# Designing an antibody Fv against a DUF3168 protein

The target is a DUF3168 domain-containing protein from Sphingomonadales: METLLRAALIDWLRADPALAATLNSVTEEAPTRASHPWLAIAASASADWSTKNRRGREVRVALELHCRGDDPATAAELVRAIELRVEGLPRDHPGLTIVTTQFLRARAEQRPGNIRAMLMEYRFRLLEN

The starting heavy chain (HC) and light chain (LC), each numbered sequentially: VH: QVQLQESGPGLVKPSETLSLTCTVSGFSIDIDFWHWVRQAPGKGLEWLGVIHRPTFRYYNTPFTSRLTISVDTSKNQFSLKLSSVTAADTAVYYCAREDHFVLEHWGQGTLVTVSS VL: EIVLTQSPDFQSVTPKEKVTITCRASQSVSDDLHWYQQKPDQSPKLLIKHASELQSGIPSRFSGSGSGTDFTLTINSLEAEDAATYYCQQDMLTSNTFGQGTKLEIK

Modelled complex:
């Protein structure tokens, strides 16, 4: 279920016209060569969340947005757009149902080379179809 | 029934590499998240980093240049290497297992002293 | 970075009293905050997970509450064996932070 969620999330993010116009890359792993800004999954993990009748997983995903450090207003708008898009992820997907999508936290980090990294962590609670 | 046991030298010279091993029994190290945490004498707990096989390692920011966490699946062990140590690295070092997003199982801890 | 600030740093307490320890996060951690007890020369012991879930084997006099940024550990009739240092902790995929600790001593 974690692999299916990761793929569904990346496809959903890629399909947003506003994000597609602004982000140079949206990938399951940090790109080795991509122009800023780009978005990737920094980490994911899962644990059992089964009901008595259905297999389930709690999946946590940390998204990482890399921006130039000298454009904070654009970074903030991108973060808001990404958060809105993630929270709009449809419930029903092949092989799984997303019961809960919950923002956990976000933080900003300054990285070498005038890079601002924006980290956003989400909790998903899933049931197997 | 999960048990964690830290082992390694109790004394390390300044500028050398601190090296510790956590031996895990009762559970496979290929599953879940495995952490290192330390505590300087009289001080609080300080998280060092985590490993989740096969692909995930993450280190606390102050340690990213000096810290390596690795795993040996054949021995069911994971390890800590901290390079270029100083007296500030003197601490009790704990290994811990994260289960369901919480550090539920801890080793007993081992004191490492950095001294000439 | 998420900073957890506990209050108080130290408290001298009388047996049978109610004790309240607080933990404030610099950013919301939802319910992803845990409480540990550490006695001298021992490893930390999980008391409360996910803000309010009592860990198996922990006495019911311990409870946790809160969400977001403000969390509380309560001991509802302190016993002598509860003299220890208490830590809050947040656990993220890319970050872990402990509070600075709260030491409880028996008067």
């Amino acid at each position: 279920m974690e692999t299916l969620l990761r793929a569904a999330l990346i496809d959903w993010l890629r399909a947003d016209p506003a994000l597609a116009a602004t982000l140079n890359s949206v990938t399951e792993e940090a790109p080795t060569r991509a122009s800023h800004p780009w978005l990737a999954i920094a980490a994911s993990a899962s644990a059992d969340w089964s009901t008595k009748n259905r297999r389930g997983r709690e999946v946590r995903v940390a998204l990482e947005l890399h921006c130039r450090g000298d454009d904070p207003a654009t970074a903030a708008e991108l973060v808001r757009a990404i958060e809105l898009r993630v929270e709009g992820l449809p419930r029903d997907h092949p092989g799984l149902t997303i019961v809960t999508t919950q923002f956990l936290r976000a933080r900003a980090e300054q990285r070498p080379g005038n890079i601002r990294a924006m980290l956003m962590e989400y909790r998903f609670r899933l049931l197997e179809n | 029934q999960v048990q964690l046991q830290e082992s390694g030298p109790g004394l390390v010279k300044p500028s050398e590499t601190l090296s510790l091993t956590c031996t895990v029994s009762g559970f496979s190290i290929d599953i879940d998240f495995w952490h290192w945490v330390r505590q300087a004498p009289g001080k609080g707990l300080e998280w060092l980093g985590v490993i989740h096989r096969p692909t995930f390692r993450y280190y606390n920011t102050p340690f990213t240049s000096r810290l390596t966490i690795s795993v040996d699946t054949s021995k069911n062990q994971f390890s800590l290497k901290l390079s270029s140590v100083t007296a500030a690295d003197t601490a009790v070092y704990y290994c811990a297992r994260e289960d369901h997003f919480v550090l539920e199982h801890w080793g007993q801890g081992t004191l490492v002293t950095v001294s000439s | 970075e998420i900073v957890l600030t506990q209050s108080p740093d130290f408290q001298s307490v009388t047996p049978k009293e109610k004790v309240t320890i607080t933990c404030r996060a610099s950013q919301s951690v939802s319910d992803d905050l845990h409480w540990y007890q550490q006695k001298p020369d021992q490893s930390p012991k999980l008391l409360i997970k996910h803000a309010s879930e009592l860990q198996s084997g922990i006495p019911s006099r311990f409870s946790g509450s809160g969400s977001g940024t403000d969390f509380t550990l309560t001991i509802n009739s302190l016993e002598a064996e509860d003299a220890a240092t208490y830590y809050c902790q947040q656990d993220m995929l890319t970050s872990n932070t402990f509070g600075q600790g709260t030491k409880l001593e028996i008067k």

Nothing here is measured: every structure and every effect on binding is a model's prediction.

## Step 1: HC F101E

Q: HC F101, in CDR-H3, lies against target A45, S46, A47, E58 and R60. Suppose it becomes glutamate. What happens to binding?

A: It is predicted to weaken greatly, so the starting design remains the template. No reliable pose emerges. Glutamate probably gives up the ring's broad packing and brings negative charge near target E58.

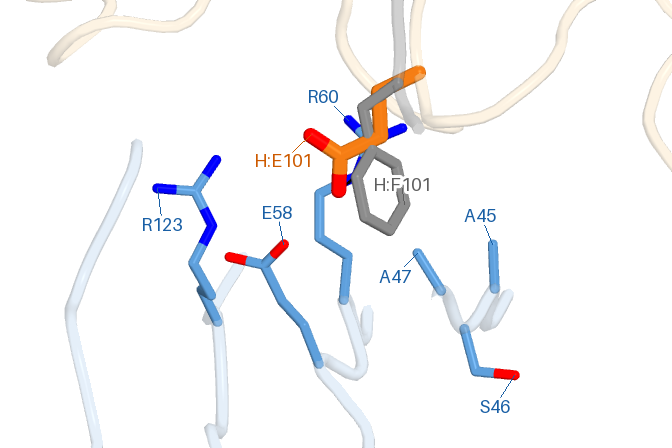
HC F101E near target A45, A47, E58 and R60, with the old side chain gray, the new one orange and target residues blue. Here and below, any dashes link polar atoms that lie close in one sampled model; some don't hold up in repeat predictions, and the text doesn't count them.

## Step 2: LC L93H

Q: LC L93, in CDR-L3, nestles among target A43, S44, R60, V61, A62 and E121, and its backbone hydrogen-bonds to E121. How would you summarise the effect of histidine here?

A: Sharply reduced predicted binding, so leucine stays. The variant cannot be placed with confidence. A flat, polar ring likely fits poorly where leucine meets alanines and the stems of longer side chains.

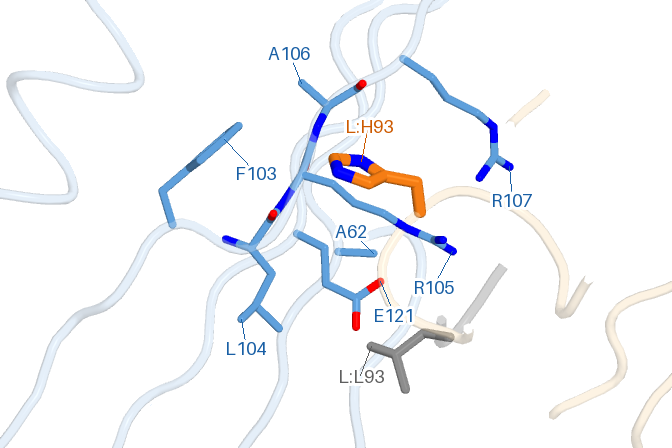
LC L93H, laid onto the template's pose, near target A62, R105, R107 and E121.

## Step 3: LC T94S

Q: LC T94, in CDR-L3, hydrogen-bonds to target R107 through both backbone and side chain. How does serine change affinity?

A: It lowers predicted affinity steeply and is discarded. There is no dependable pose to inspect. Serine retains a hydroxyl, so threonine's methyl group may help orient that hydroxyl or shape the loop.

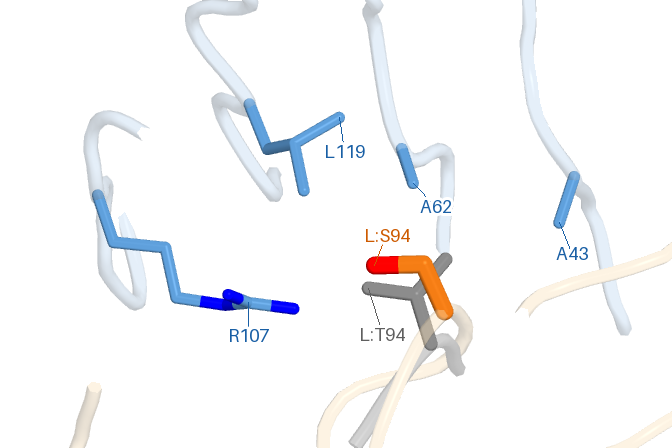
LC T94S with target A43, A62, R107 and L119.

## Step 4: LC Q27D

Q: LC Q27, in CDR-L1, only grazes target A106 and R107. Should aspartate here be considered a downgrade from the template?

A: No, the prediction is essentially a lateral move, and the template stands. Aspartate makes no lasting target contact, although HC Y58 gains a hydrogen bond to target R107. The position seems peripheral.

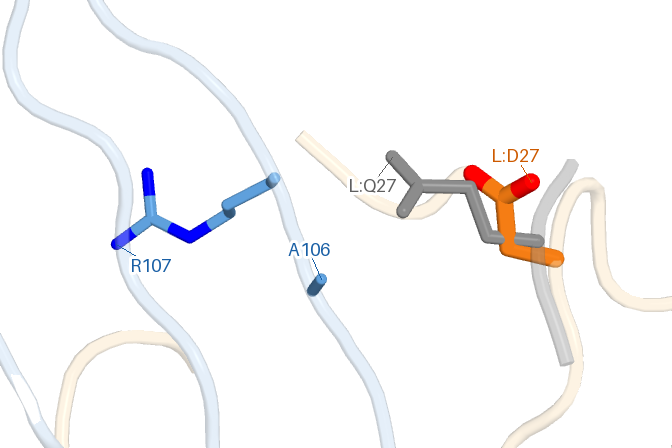
LC Q27D beside target A106 and R107.

## Step 5: HC F56R

Q: HC F56, in CDR-H2, rests on target A43. Is the arginine variant a tighter or looser binder than the template?

A: Tighter, by prediction, and it becomes the template. Arginine hydrogen-bonds to the backbone of target A42. HC Y58 now bonds there too and leans on target A43, while LC T94 loses its backbone bond to target R107. This strand's backbone appears to welcome a hydrogen-bond donor, which a phenyl ring lacks.

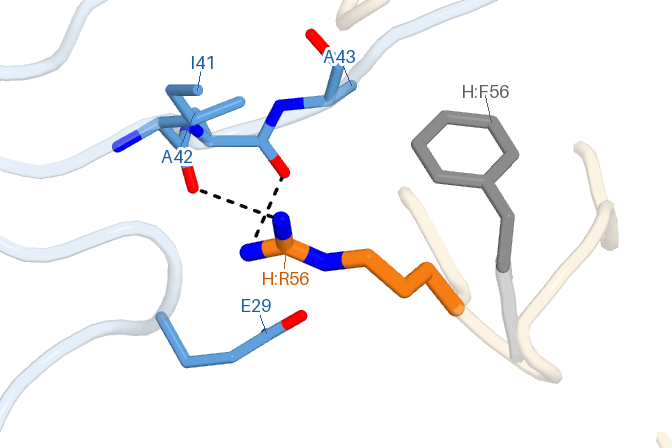
HC F56R with target E29, I41, A42 and A43.

## Step 6: LC M92F

Q: LC M92, in CDR-L3, lies along target R105 and R107 in the template. Does phenylalanine weaken or strengthen the association?

A: It greatly weakens the modelled association, so methionine stays. No trustworthy pose results. A rigid ring may be too wide for a space that flexible methionine can adapt to.

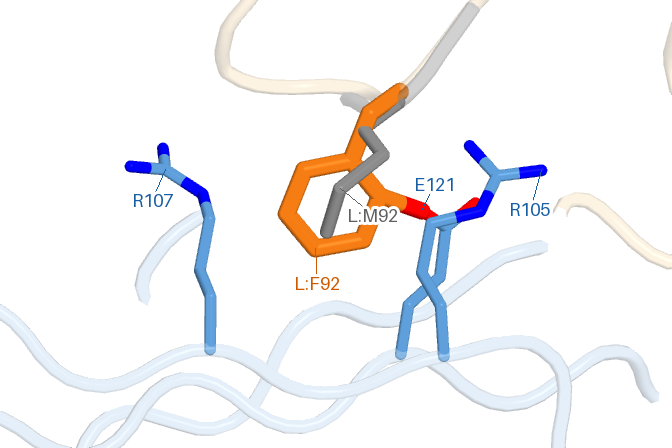
LC M92F near target R105, R107 and E121.

## Step 7: LC V29Q

Q: LC V29, in CDR-L1, hydrogen-bonds through its backbone to target R105. Suppose glutamine is introduced. What happens to binding?

A: Little change is predicted, and the mutation is not kept. Glutamine makes the same bond, presumably because a backbone contact depends little on the side chain.

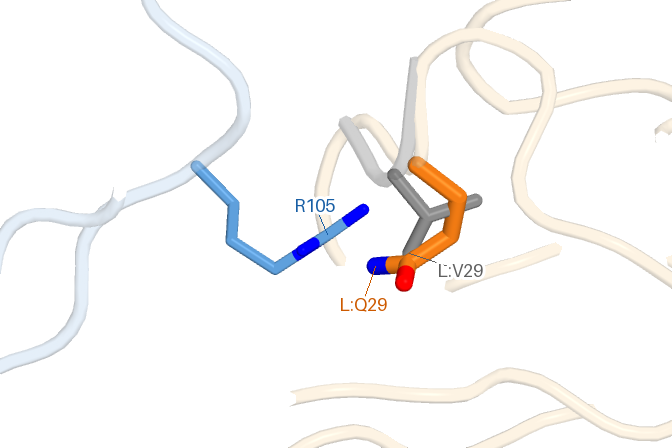
LC V29Q beside target R105.

## Step 8: HC Y58N

Q: HC Y58, in CDR-H2, hydrogen-bonds to the backbone of target A42 and covers A43. What, in brief, does asparagine mean for binding?

A: Reduced predicted binding, leaving the template unchanged. Asparagine has no stable hold on the target and is probably too short to span the gap.

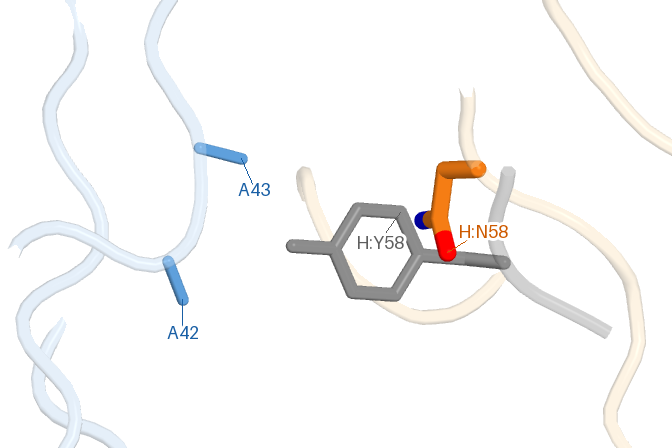
HC Y58N with target A42 and A43.

## Step 9: HC Y58W

Q: The same HC Y58, touching target A42 and A43, now becomes tryptophan. How does this change affinity?

A: It raises computed affinity and joins the template. Tryptophan settles against target A42 and L119. LC T94 regains its backbone bond to target R107, while LC V29 loses its bond to target R105 and LC M92 leaves target R107. The larger ring likely helps by reaching the target's hydrophobic leucine.

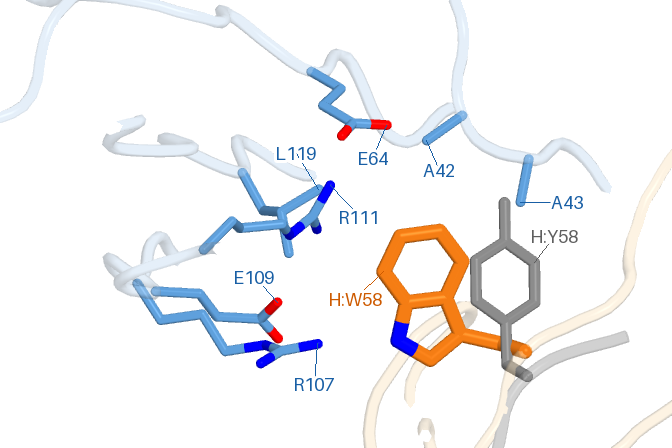
HC Y58W among target A42, A43, R107 and L119.

## Step 10: LC D91S/M92S

Q: In CDR-L3, LC D91 just brushes target R60 and R105, while LC M92 presses on target R105 and E121. Is changing both to serine a downgrade?

A: No, it is a predicted upgrade, and both mutations are carried forward. LC S91 skims target R105, and LC S92 sits against it without reaching target E121. LC D32 loses a salt bridge to target R123. These contacts do not explain the gain, and neither mutation can be credited alone.

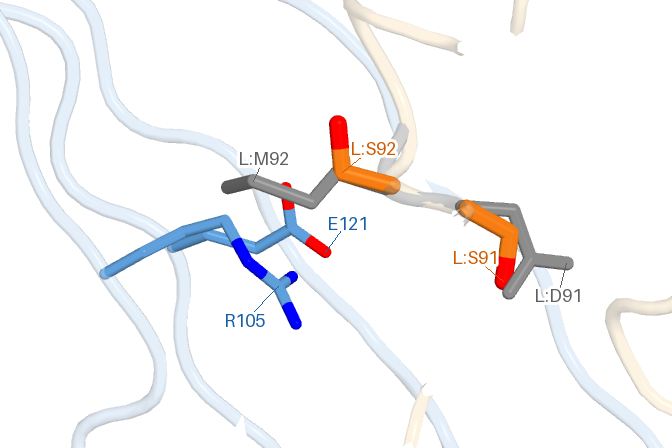
LC D91S/M92S near target R105 and E121.

## Step 11: LC S92K

Q: LC S92 rests against target R105. Relative to the template, does lysine give a tighter or looser binder?

A: Far looser in the model, so serine stays. The pose is uncertain, but a long, positive side chain would plausibly be repelled by target R105.

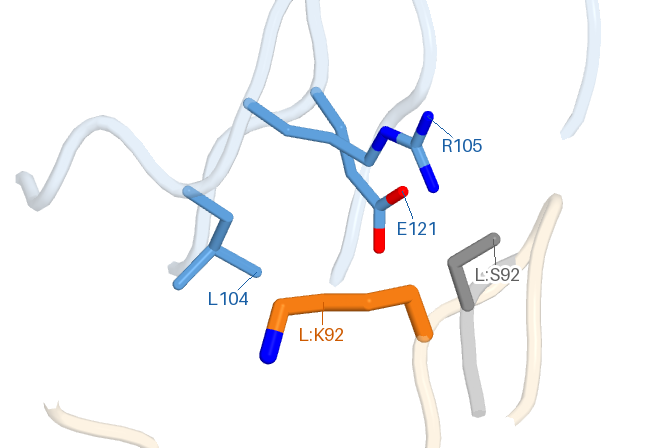
LC S92K with target L104, R105 and E121.

## Step 12: HC F101R/LC V29G

Q: HC F101 covers target A45 to A47, E58 and R60, while LC V29 now hardly reaches target R105. Does replacing them with arginine and glycine, respectively, weaken or strengthen the association?

A: The pair is predicted to weaken it severely and is dropped. HC R101 keeps only target R60, setting like charges close together. LC G29 makes a backbone bond to target R105. Elsewhere, HC H52 meets target A43, HC R56 forms a salt bridge with target E64, and LC L93 loses target A45. Step 1 makes the missing ring the likelier cause, though glycine may contribute.

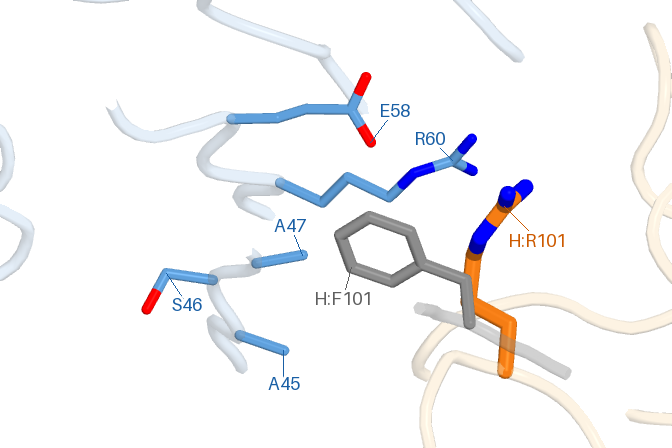
HC F101R near target A45, S46, A47, E58 and R60.

## Step 13: LC S92Y

Q: Suppose LC S92, still against target R105, becomes tyrosine. What happens to binding?

A: It is expected to weaken greatly, and the template stands. Tyrosine contacts target R105 and E121, and HC R56 gains packing with target A42 and a salt bridge to E64. However, LC L93 loses target A45 and A62, suggesting that the bulky ring displaces its neighbour.

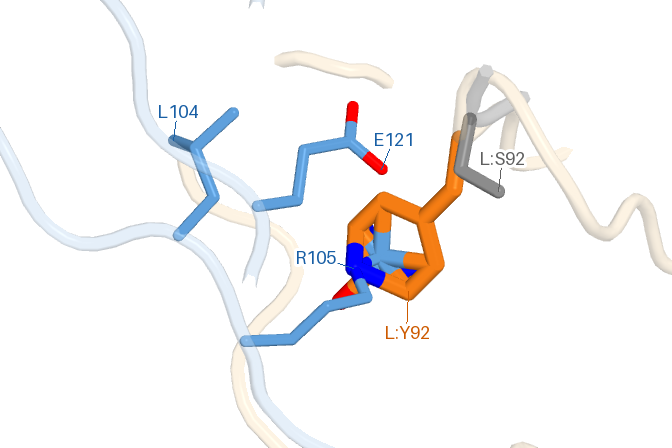
LC S92Y beside target L104, R105 and E121.

## Step 14: HC F33V

Q: HC F33, in CDR-H1, leans on target A45. How would you sum up the effect of valine?

A: Enhanced predicted binding, giving a new template. Valine scarcely meets target A45, but HC R56 gains a hydrogen bond to the backbone of target I41 and packing against A42, while HC W58 bonds to the backbone of target A42. Removing bulk may let CDR-H2 seat more closely.

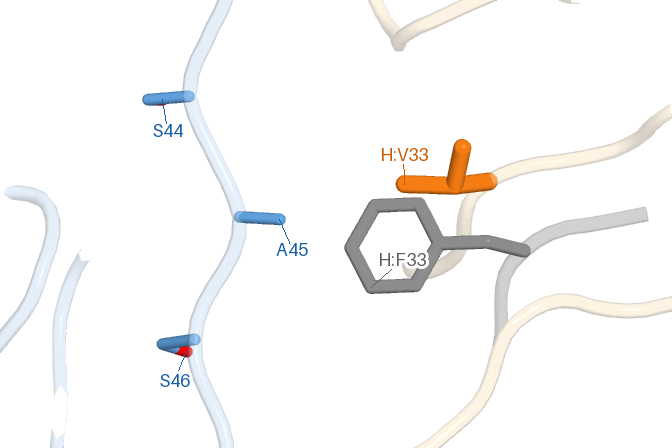
HC F33V with target S44, A45 and S46.

## Step 15: LC T94E

Q: LC T94 now holds target R107 by a side-chain hydrogen bond. How does glutamate change affinity?

A: It lowers predicted affinity sharply, so threonine stays. Glutamate forms a salt bridge with target R107 but sits close to target E121. HC H100 gains a bond to the backbone of target D48, while HC W58 loses its bond to target A42. Repulsion between the acids, or loss of threonine's shape, probably outweighs the salt bridge.

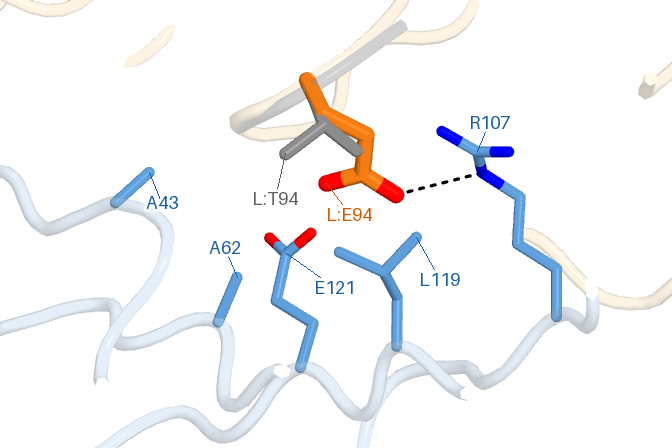
LC T94E among target A62, R107, L119 and E121.

## What this target wants

The best design carries HC F33V/F56R/Y58W and LC D91S/M92S, and is predicted to bind far better than the start: VH: QVQLQESGPGLVKPSETLSLTCTVSGFSIDIDVWHWVRQAPGKGLEWLGVIHRPTRRWYNTPFTSRLTISVDTSKNQFSLKLSSVTAADTAVYYCAREDHFVLEHWGQGTLVTVSS VL: EIVLTQSPDFQSVTPKEKVTITCRASQSVSDDLHWYQQKPDQSPKLLIKHASELQSGIPSRFSGSGSGTDFTLTINSLEAEDAATYYCQQSSLTSNTFGQGTKLEIK

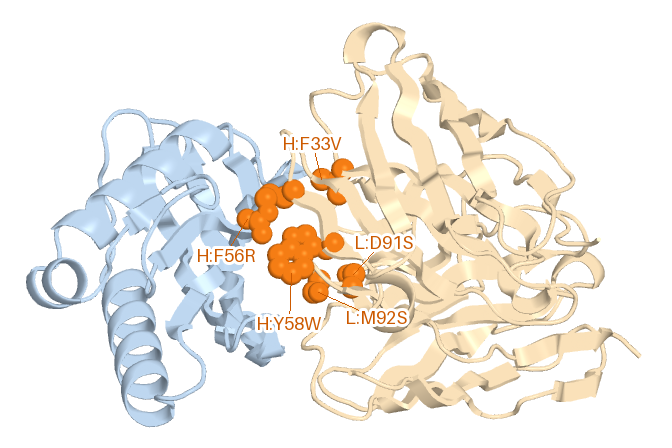
The final complex, with the target pale blue, the binder pale orange and side chains that differ from the start as orange spheres.

The predictions favor hydrophobic anchors on the target's alanine-rich strands: an aromatic ring at HC 101 over target A45 to A47, leucine at LC 93 around target A43 and A62, and tryptophan at HC 58 against target A42 and L119. They also favor arginine at HC 56, which in the final model engages target E64 and the I41 backbone.

Nearby, compact residues fare best: valine at HC 33, the serine pair at LC 91 and 92, and specifically threonine at LC 94 for target R107. LC D31 forms a salt bridge with target R123, and LC D32 with target R60 and R105, though no step tests either.

The predictions argue against polar or charged replacements for the anchors, aromatic rings or lysine at LC 92, and new charges beside like charges. The target's acids and arginines lie close together, so a side chain that attracts one can easily repel another.